The starting design is a 65-residue helical minibinder set against a bacterial protein of the ribonuclease HI family. Its first helix runs along the target's surface, and its second adds contacts beside it. The structures and all effects on binding are computed predictions, not measurements.

Target sequence: MDKTTGAIVRSETDKGWWTLHTDGASQGNPGPAGAGAVLKDPAGVLFAKVSRSLGRATNNEAEYHALILGLEEAHKLAVDRLKIMLDSELVVRQVCGQYRVKNQRLRPLYTRVMDLLQDLEAYDILHIRREQNKEADALASAAASHGSEKGKMRFKKGD

Starting binder sequence: MNYPKFEEEIADDMREVLRQELAAGIRFTFEEFIEEFALDYGPPEYVPEFRAEFRHVFDEVMAEQ

The predicted pose of the binder on its target:
Amino acid sequence: MDKTTGAIVRSETDKGWWTLHTDGASQGNPGPAGAGAVLKDPAGVLFAKVSRSLGRATNNEAEYHALILGLEEAHKLAVDRLKIMLDSELVVRQVCGQYRVKNQRLRPLYTRVMDLLQDLEAYDILHIRREQNKEADALASAAASHGSEKGKMRFKKGD
Amino acid sequence: MNYPKFEEEIADDMREVLRQELAAGIRFTFEEFIEEFALDYGPPEYVPEFRAEFRHVFDEVMAEQ
């Protein structure tokens, strides 16, 4: 069966790229930490905000947890194509395969990220400046400041 | 590699790798460690910069021993 049959092109109304911004925050290193993620649909409309208090974590662990949190949300929403943006150059380069992950605390997180990425039809992962990541940063920082109290944060689905 | 956040990310990773290797009984000089460690992050041309930037991290971890 030839996959180039043209019927696929006409049925693809949702094949645009979603965007995911993630950020991890820690008060001390290690210290009280939080993860934040913002997901937008292909039209750029805010679709979900998620956050999680992490307990104690290093900055690098928090960045990985935020990436996992965001990818898990995209997976629940059956997102197929995802542009992923975060302000951790270390994590971006590790996920891209440019840097090796020898740190035993990061390796299981890295493995989880790679597992989640395999479920996507396509993805791109980019390092962005902190000033371009303010929404995710605010979610992560708030989650770090509130400790283990999670009942006040809600998912916001786009309309 | 001169971004403050990226430098901090590498330093944290280095501390964990150092502690893990020391706990495993592996012995090394700073020169031996930093040459191998830096190669996980880029080409050999980065070794002098890594040596200059991260000596203090090595010294701090070794002083804990």

The binder's helix 1 stretches from Lys5, paired with the target's Glu63 and Asp87, past the target's Leu90, to Gln20, which meets the target's Gln104. From helix 2, Asp40 and Tyr41 reach the target loop carrying Tyr99, Arg100 and Lys102. Each variant is made from and compared with the reference, the best binder so far, which at first is the starting design.

Q: D13K reverses the charge of Asp13, a helix 1 residue that hydrogen-bonds to the target's Asn103. Does this hurt predicted binding?

A: Yes, it hurts predicted binding, and the reference stays. The variant cannot be placed reliably on the target, so its contacts are unknown. A long, positive lysine is probably a poor stand-in for a short hydrogen-bond acceptor.

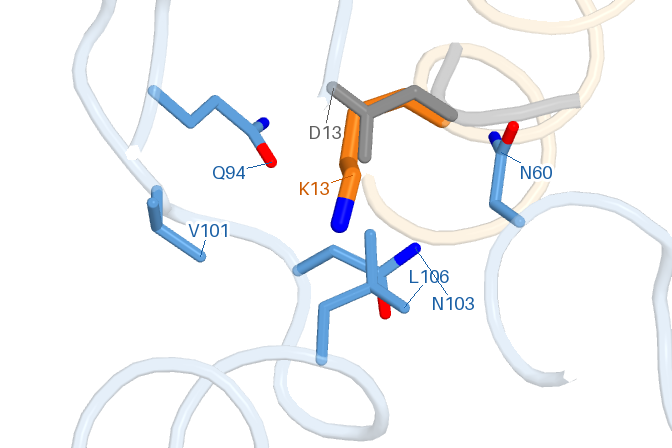
D13K is overlaid on the reference pose near target Asn60, Gln94 and Asn103, with the old side chain gray, the new one orange and target residues blue. Only one of the repeated predictions is pictured each time, with dashes for its possible hydrogen bonds; the text counts only contacts that most of the models share.

Q: E9L replaces Glu9 of helix 1, which hydrogen-bonds with and rests against the target's Asn60, Ser88 and Leu90, close to the like-charged target Glu63. Is predicted binding stronger or weaker?

A: Weaker, and no dependable binding arrangement emerges. Leucine removes a possible repulsion, but its side chain cannot form hydrogen bonds, which likely matters more.

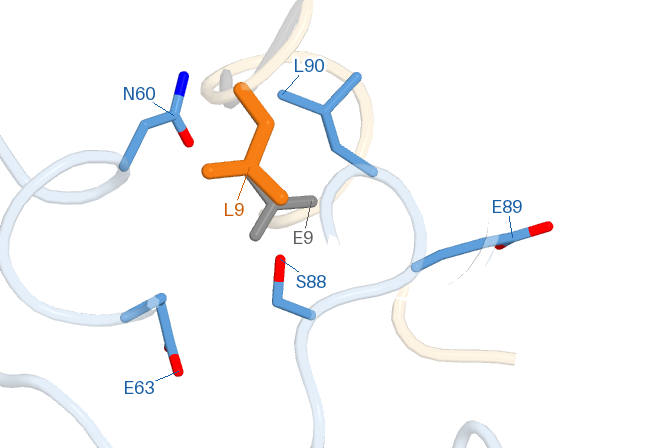
E9L is overlaid on the reference pose among target Asn60, Glu63, Ser88 and Leu90.

Q: F6Y adds a hydroxyl to Phe6 of helix 1, whose ring lies against the target's Glu89, Leu90 and Tyr99. How is modelled binding affected?

A: Negatively. The variant's position on the target is uncertain. The hydroxyl may crowd the site or be buried without a partner.

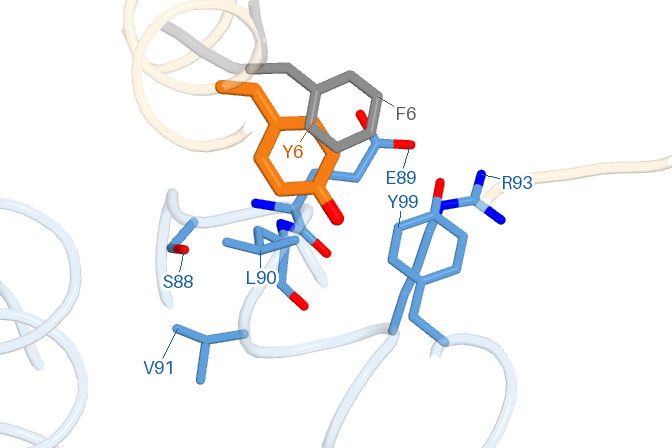
F6Y is shown in the reference pose beside target Glu89, Leu90, Arg93 and Tyr99.

Q: M14S and E16D in helix 1 come with F28Y in a loop. The binder's Glu16 leans on the target's Asn103, while its Met14 and Phe28 have no lasting target contact. Relative to the reference, is this a tighter or a looser predicted binder?

A: Looser, with no reliable placement. Aspartate may be too short to reach Asn103, or losing methionine may loosen the binder's fold, but the three effects cannot be separated.

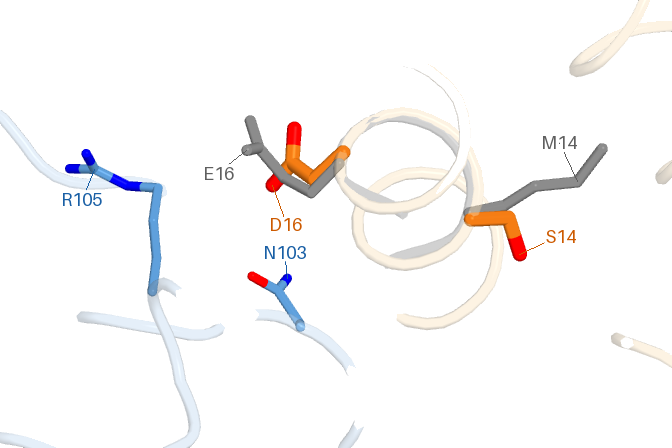
E16D and M14S are overlaid on the reference pose with target Asn103 and Arg105.

Q: F6N puts a small amide where the binder's Phe6 meets the target's Glu89, Leu90 and Tyr99. Does it improve complementarity at the interface?

A: No, predicted binding worsens, and the new contacts cannot be established. Together with F6Y, this suggests that the site prefers a wholly nonpolar ring.

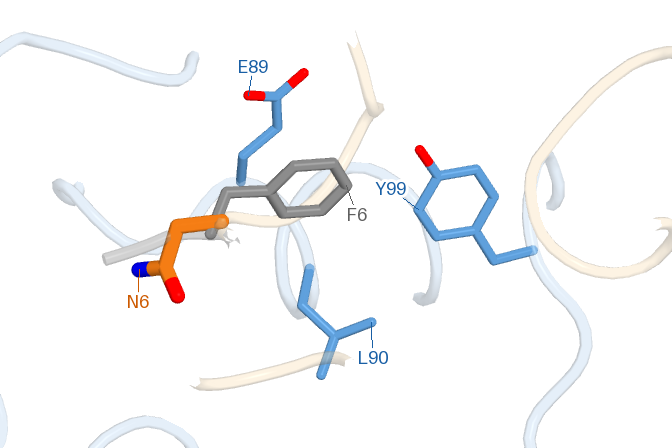
F6N is shown in the reference pose against target Glu89, Leu90 and Tyr99.

Q: F37D places an acid in helix 2, where Phe37 has no consistent contact with the target. Does it hurt predicted binding?

A: No, it helps greatly, and this variant becomes the reference. Asp37 forms a salt bridge with the target's Lys102. Elsewhere, the binder's Pro4 meets target Arg93 and its Glu9 gains a hydrogen bond to the backbone of target Glu89, although its Lys5 loses its salt bridges and its Glu7 approaches the like-charged Glu89. The likely benefit is a negative charge facing a positive target loop.

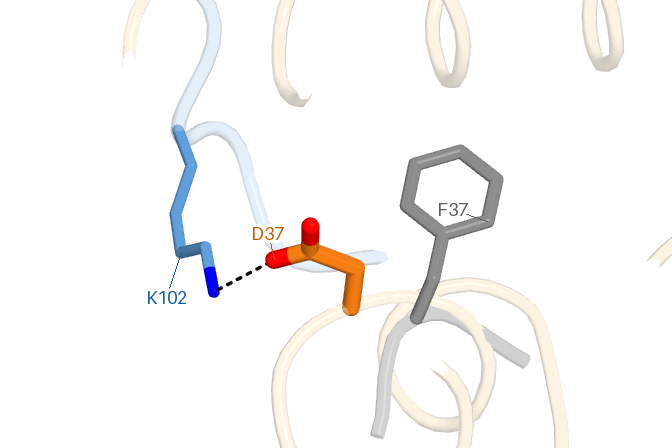
F37D is shown beside target Lys102.

Q: G42M adds a side chain at Gly42, a binder loop residue that only grazes the target's Tyr99. Which word fits its predicted binding: stronger or weaker?

A: Weaker, by a wide margin. Met42 also just brushes Tyr99. The binder's Asp40 trades a backbone hydrogen bond with target Arg100 for a salt bridge, its Pro4 leaves target Arg93, and its Gln20 loses a hydrogen bond to target Asn103. In this setting, methionine seems to disturb the fit without adding useful packing.

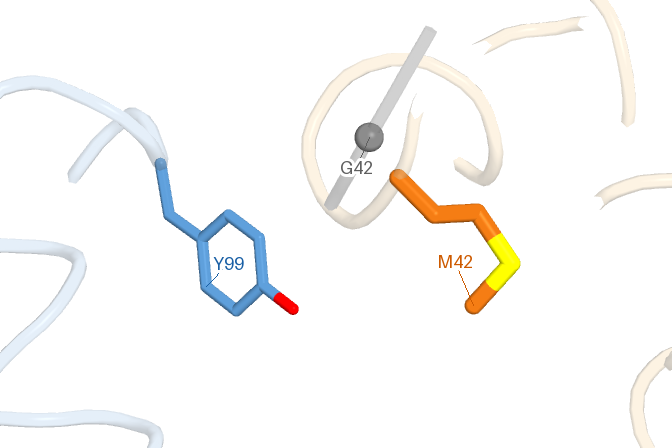
G42M is shown near target Tyr99.

Q: D37Y puts an aromatic ring in place of Asp37, the helix 2 residue salt-bridged to the target's Lys102. How is predicted binding affected?

A: Negatively, so Asp37 stays. Tyr37 makes a backbone hydrogen bond with target Arg100 while the binder's Asp40 loses its own, and the binder's Ile10 and Ala38 gain contacts with target Glu89 and Tyr99, respectively. These shifts apparently do not repay the lost salt bridge.

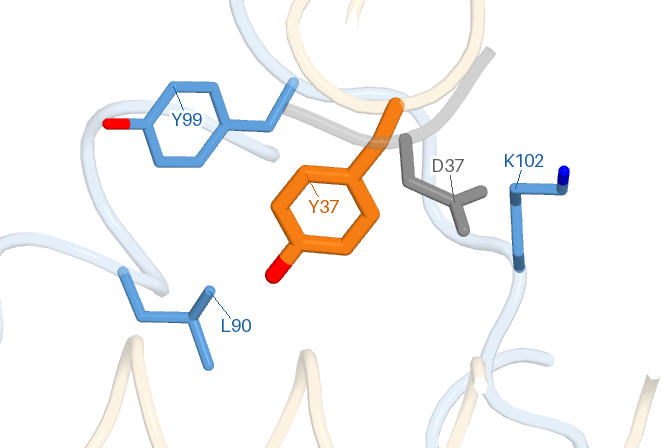
D37Y is shown with the reference binder overlaid on the variant's pose, near target Leu90, Tyr99 and Lys102.

Q: N2D, E9H and E21Y come together. The binder's loop residue Asn2 hydrogen-bonds through its backbone to target Arg93. In helix 1, Glu9 hydrogen-bonds to target Asn60, Glu89 and Leu90, and Glu21 pairs with target Lys102. Is the variant expected to bind more tightly or more loosely than the reference?

A: Far more loosely, with no trustworthy pose. Losing the Glu9 hydrogen bonds or the Glu21 salt bridge could be responsible, but this variant isolates neither.

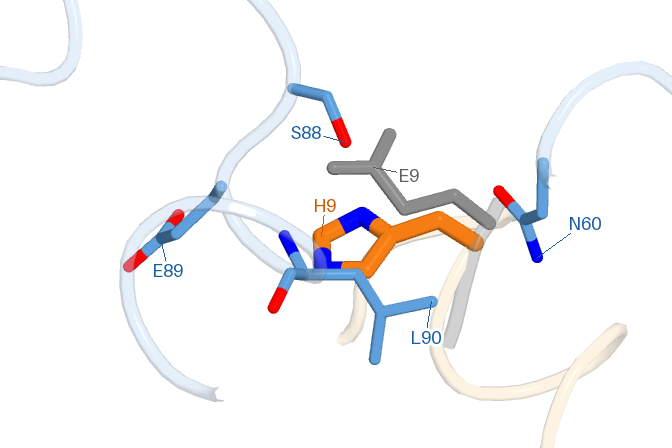
E9H is overlaid on the reference pose among target Asn60, Ser88, Glu89 and Leu90.

Q: G42M now comes with Y46E and E53V in helix 3. The binder's Gly42 skims target Tyr99, and its Tyr46 and Glu53 have no regular target partner. Do these substitutions improve complementarity?

A: Yes, predicted binding improves, and all three enter the reference. Glu46 forms a salt bridge with target Arg93 and both hydrogen-bonds to and rests on target Tyr99. Met42 now lies against Tyr99 too, while Val53 has no steady partner. The binder's Lys5 regains target Asp87, though its Pro4 and Ile10 lose contact with target Arg93 and Leu90, respectively. Glu46 is a plausible contributor, but no substitution can be credited alone. The effect of Met42 may depend on its neighbors.

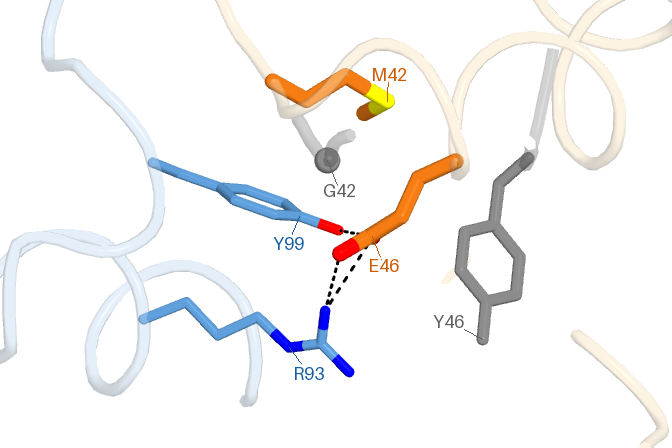
Y46E and G42M are shown with target Arg93 and Tyr99.

Q: E9H is made alone. The binder's Glu9 sits against target Ser88 and Leu90, hydrogen-bonding to the backbone of target Glu89 and Leu90 and, through its own backbone, to target Asn60. Does histidine hurt predicted binding?

A: Yes, severely, and the variant finds no convincing position. A carboxylate can accept hydrogen bonds from neighboring backbone NH groups at once, a geometry that a histidine ring probably cannot match.

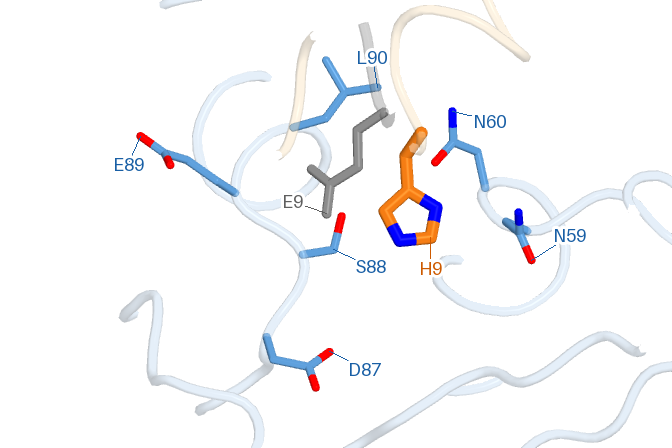
E9H is shown in the reference pose near target Asn60, Asp87, Ser88, Glu89 and Leu90.

Q: E16M in helix 1 is combined with E36A and Y41E in helix 2. The binder's Glu16 touches target Asn103, and its Glu36 backbone hydrogen-bonds to target Lys102. Its Tyr41 lies against target Leu90, Tyr99 and Lys102 and shares a backbone hydrogen bond with target Arg100. Is modelled binding stronger or weaker?

A: Much weaker, and the new contacts are unresolved. Removing the broad Tyr41 ring is a reasonable suspect, though the other substitutions may contribute.

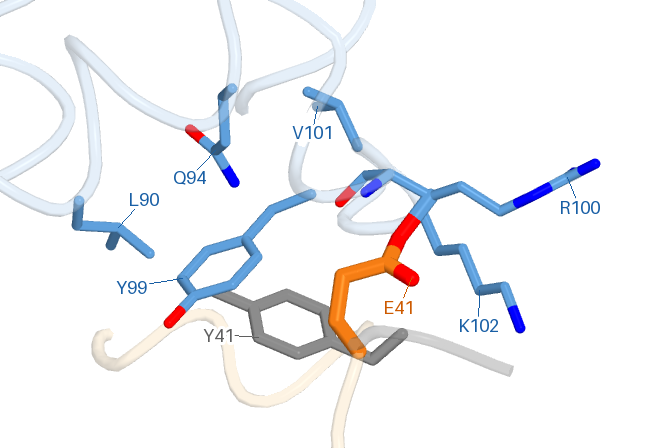
Y41E is shown among target Leu90, Tyr99, Arg100 and Lys102.

Q: E9S puts a small hydroxyl side chain where the binder's Glu9 reaches the backbone of target Glu89 and Leu90. What happens to predicted binding?

A: It falls sharply, leaving no well-defined pose. Serine can hydrogen-bond, but it is uncharged and probably too short to span the gap.

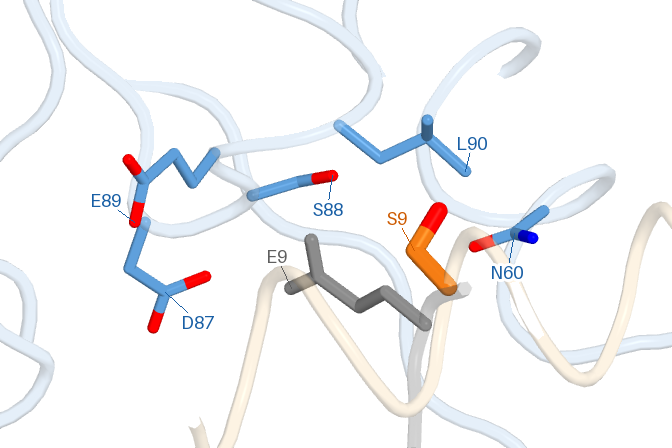
E9S is overlaid on the reference pose near target Asn60, Ser88, Glu89 and Leu90.

Q: I10Y enlarges Ile10, a helix 1 residue resting on the target's Tyr99. Relative to the reference, is this a tighter or a looser predicted binder?

A: Much looser, and its placement is uncertain. A long ring with a polar tip may not fit the space that isoleucine fills.

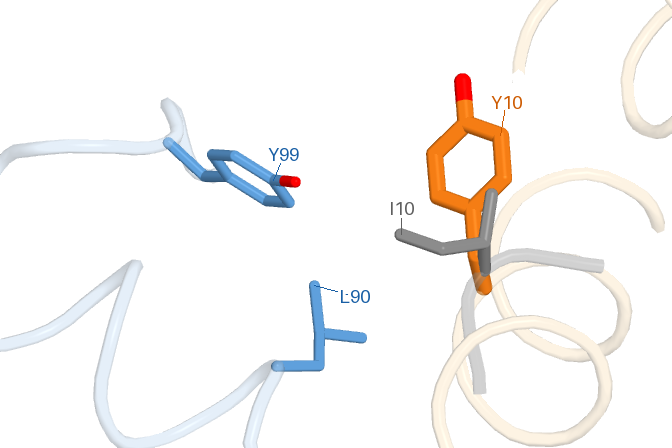
I10Y is shown in the reference pose beside target Leu90 and Tyr99.

Q: E9Q swaps acid for amide at the binder's Glu9, the partner of the target's Glu89 and Leu90 backbone. Does it improve complementarity?

A: No, predicted binding worsens greatly, with no dependable pose. Glutamine has nearly the same shape as glutamate, so this result, alongside leucine, histidine and serine, points to a need for the carboxylate itself.

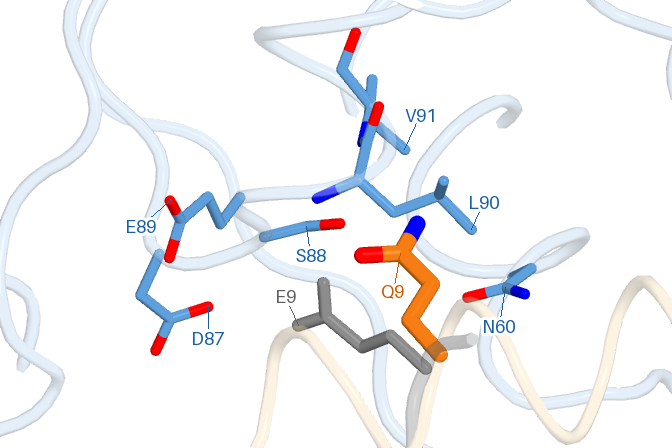
E9Q is overlaid on the reference pose among target Asn60, Ser88, Glu89 and Leu90.

Q: P4T replaces Pro4, which sits in the loop just before helix 1 and has no persistent target contact in the reference. Does it hurt predicted binding?

A: No, it helps greatly, and P4T joins the reference. Thr4 makes no lasting target contact either. Elsewhere, the binder's Lys5 settles against target Asp87 and its Asp13 gains a hydrogen bond to target Gln94, while its Glu9 nears the like-charged target Glu63 and its Tyr41 leaves target Leu90. The contacts do not clearly explain so large a gain. Removing a rigid proline may let helix 1 seat better.

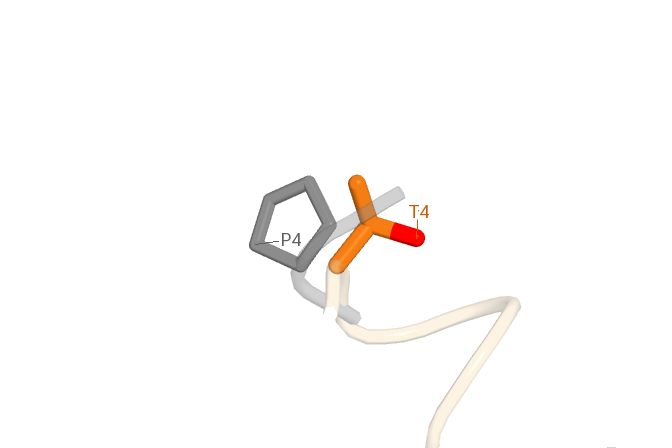
P4T is shown with no target residue close enough to draw.

Q: E8R reverses the charge of Glu8, a helix 1 residue without a steady target partner. Is predicted binding stronger or weaker?

A: Neither; it is about equal, and the reference stays. Arg8 does not engage the target either, which probably explains why its charge matters little.

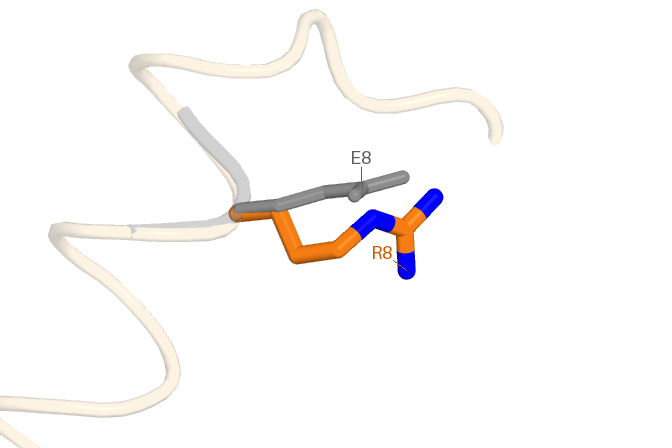
E8R is shown with no target residue near enough to appear.

The best design overall carries P4T, F37D, G42M, Y46E and E53V. It is predicted to bind far better than the starting design, and its interface is modelled with confidence.

Final binder sequence: MNYTKFEEEIADDMREVLRQELAAGIRFTFEEFIEEDALDYMPPEEVPEFRAVFRHVFDEVMAEQ

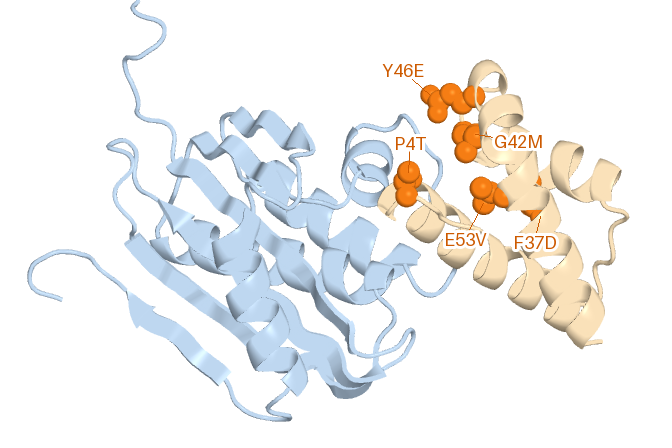
The final complex is shown with the target pale blue, the binder pale orange and the side chains that differ from the start as orange spheres.

For this target, the predictions favor a glutamate at binder position 9, hydrogen-bonded to the target's Ser88 and the backbone of Glu89 and Leu90. Around the target's Leu90 and Tyr99, they favor nonpolar side chains of the right size, namely the binder's Phe6 and Ile10. The binder's Tyr41 also covers Tyr99, though it is never changed alone. Toward the target's Gln94 and Asn103, they prefer aspartate to lysine at binder position 13.

They also favor acids facing the target's positive residues, most clearly binder Asp37 opposite Lys102. In the final design, binder Asp40 pairs with target Arg100 and Lys102, and binder Glu46, introduced alongside Met42 and Val53, pairs with target Arg93. Just before helix 1, threonine is preferred to proline. In the binder, the predictions argue against replacing Glu9 even with glutamine, adding polarity at position 6, placing tyrosine at position 10 or an aromatic ring at position 37, and introducing Met42 on its own.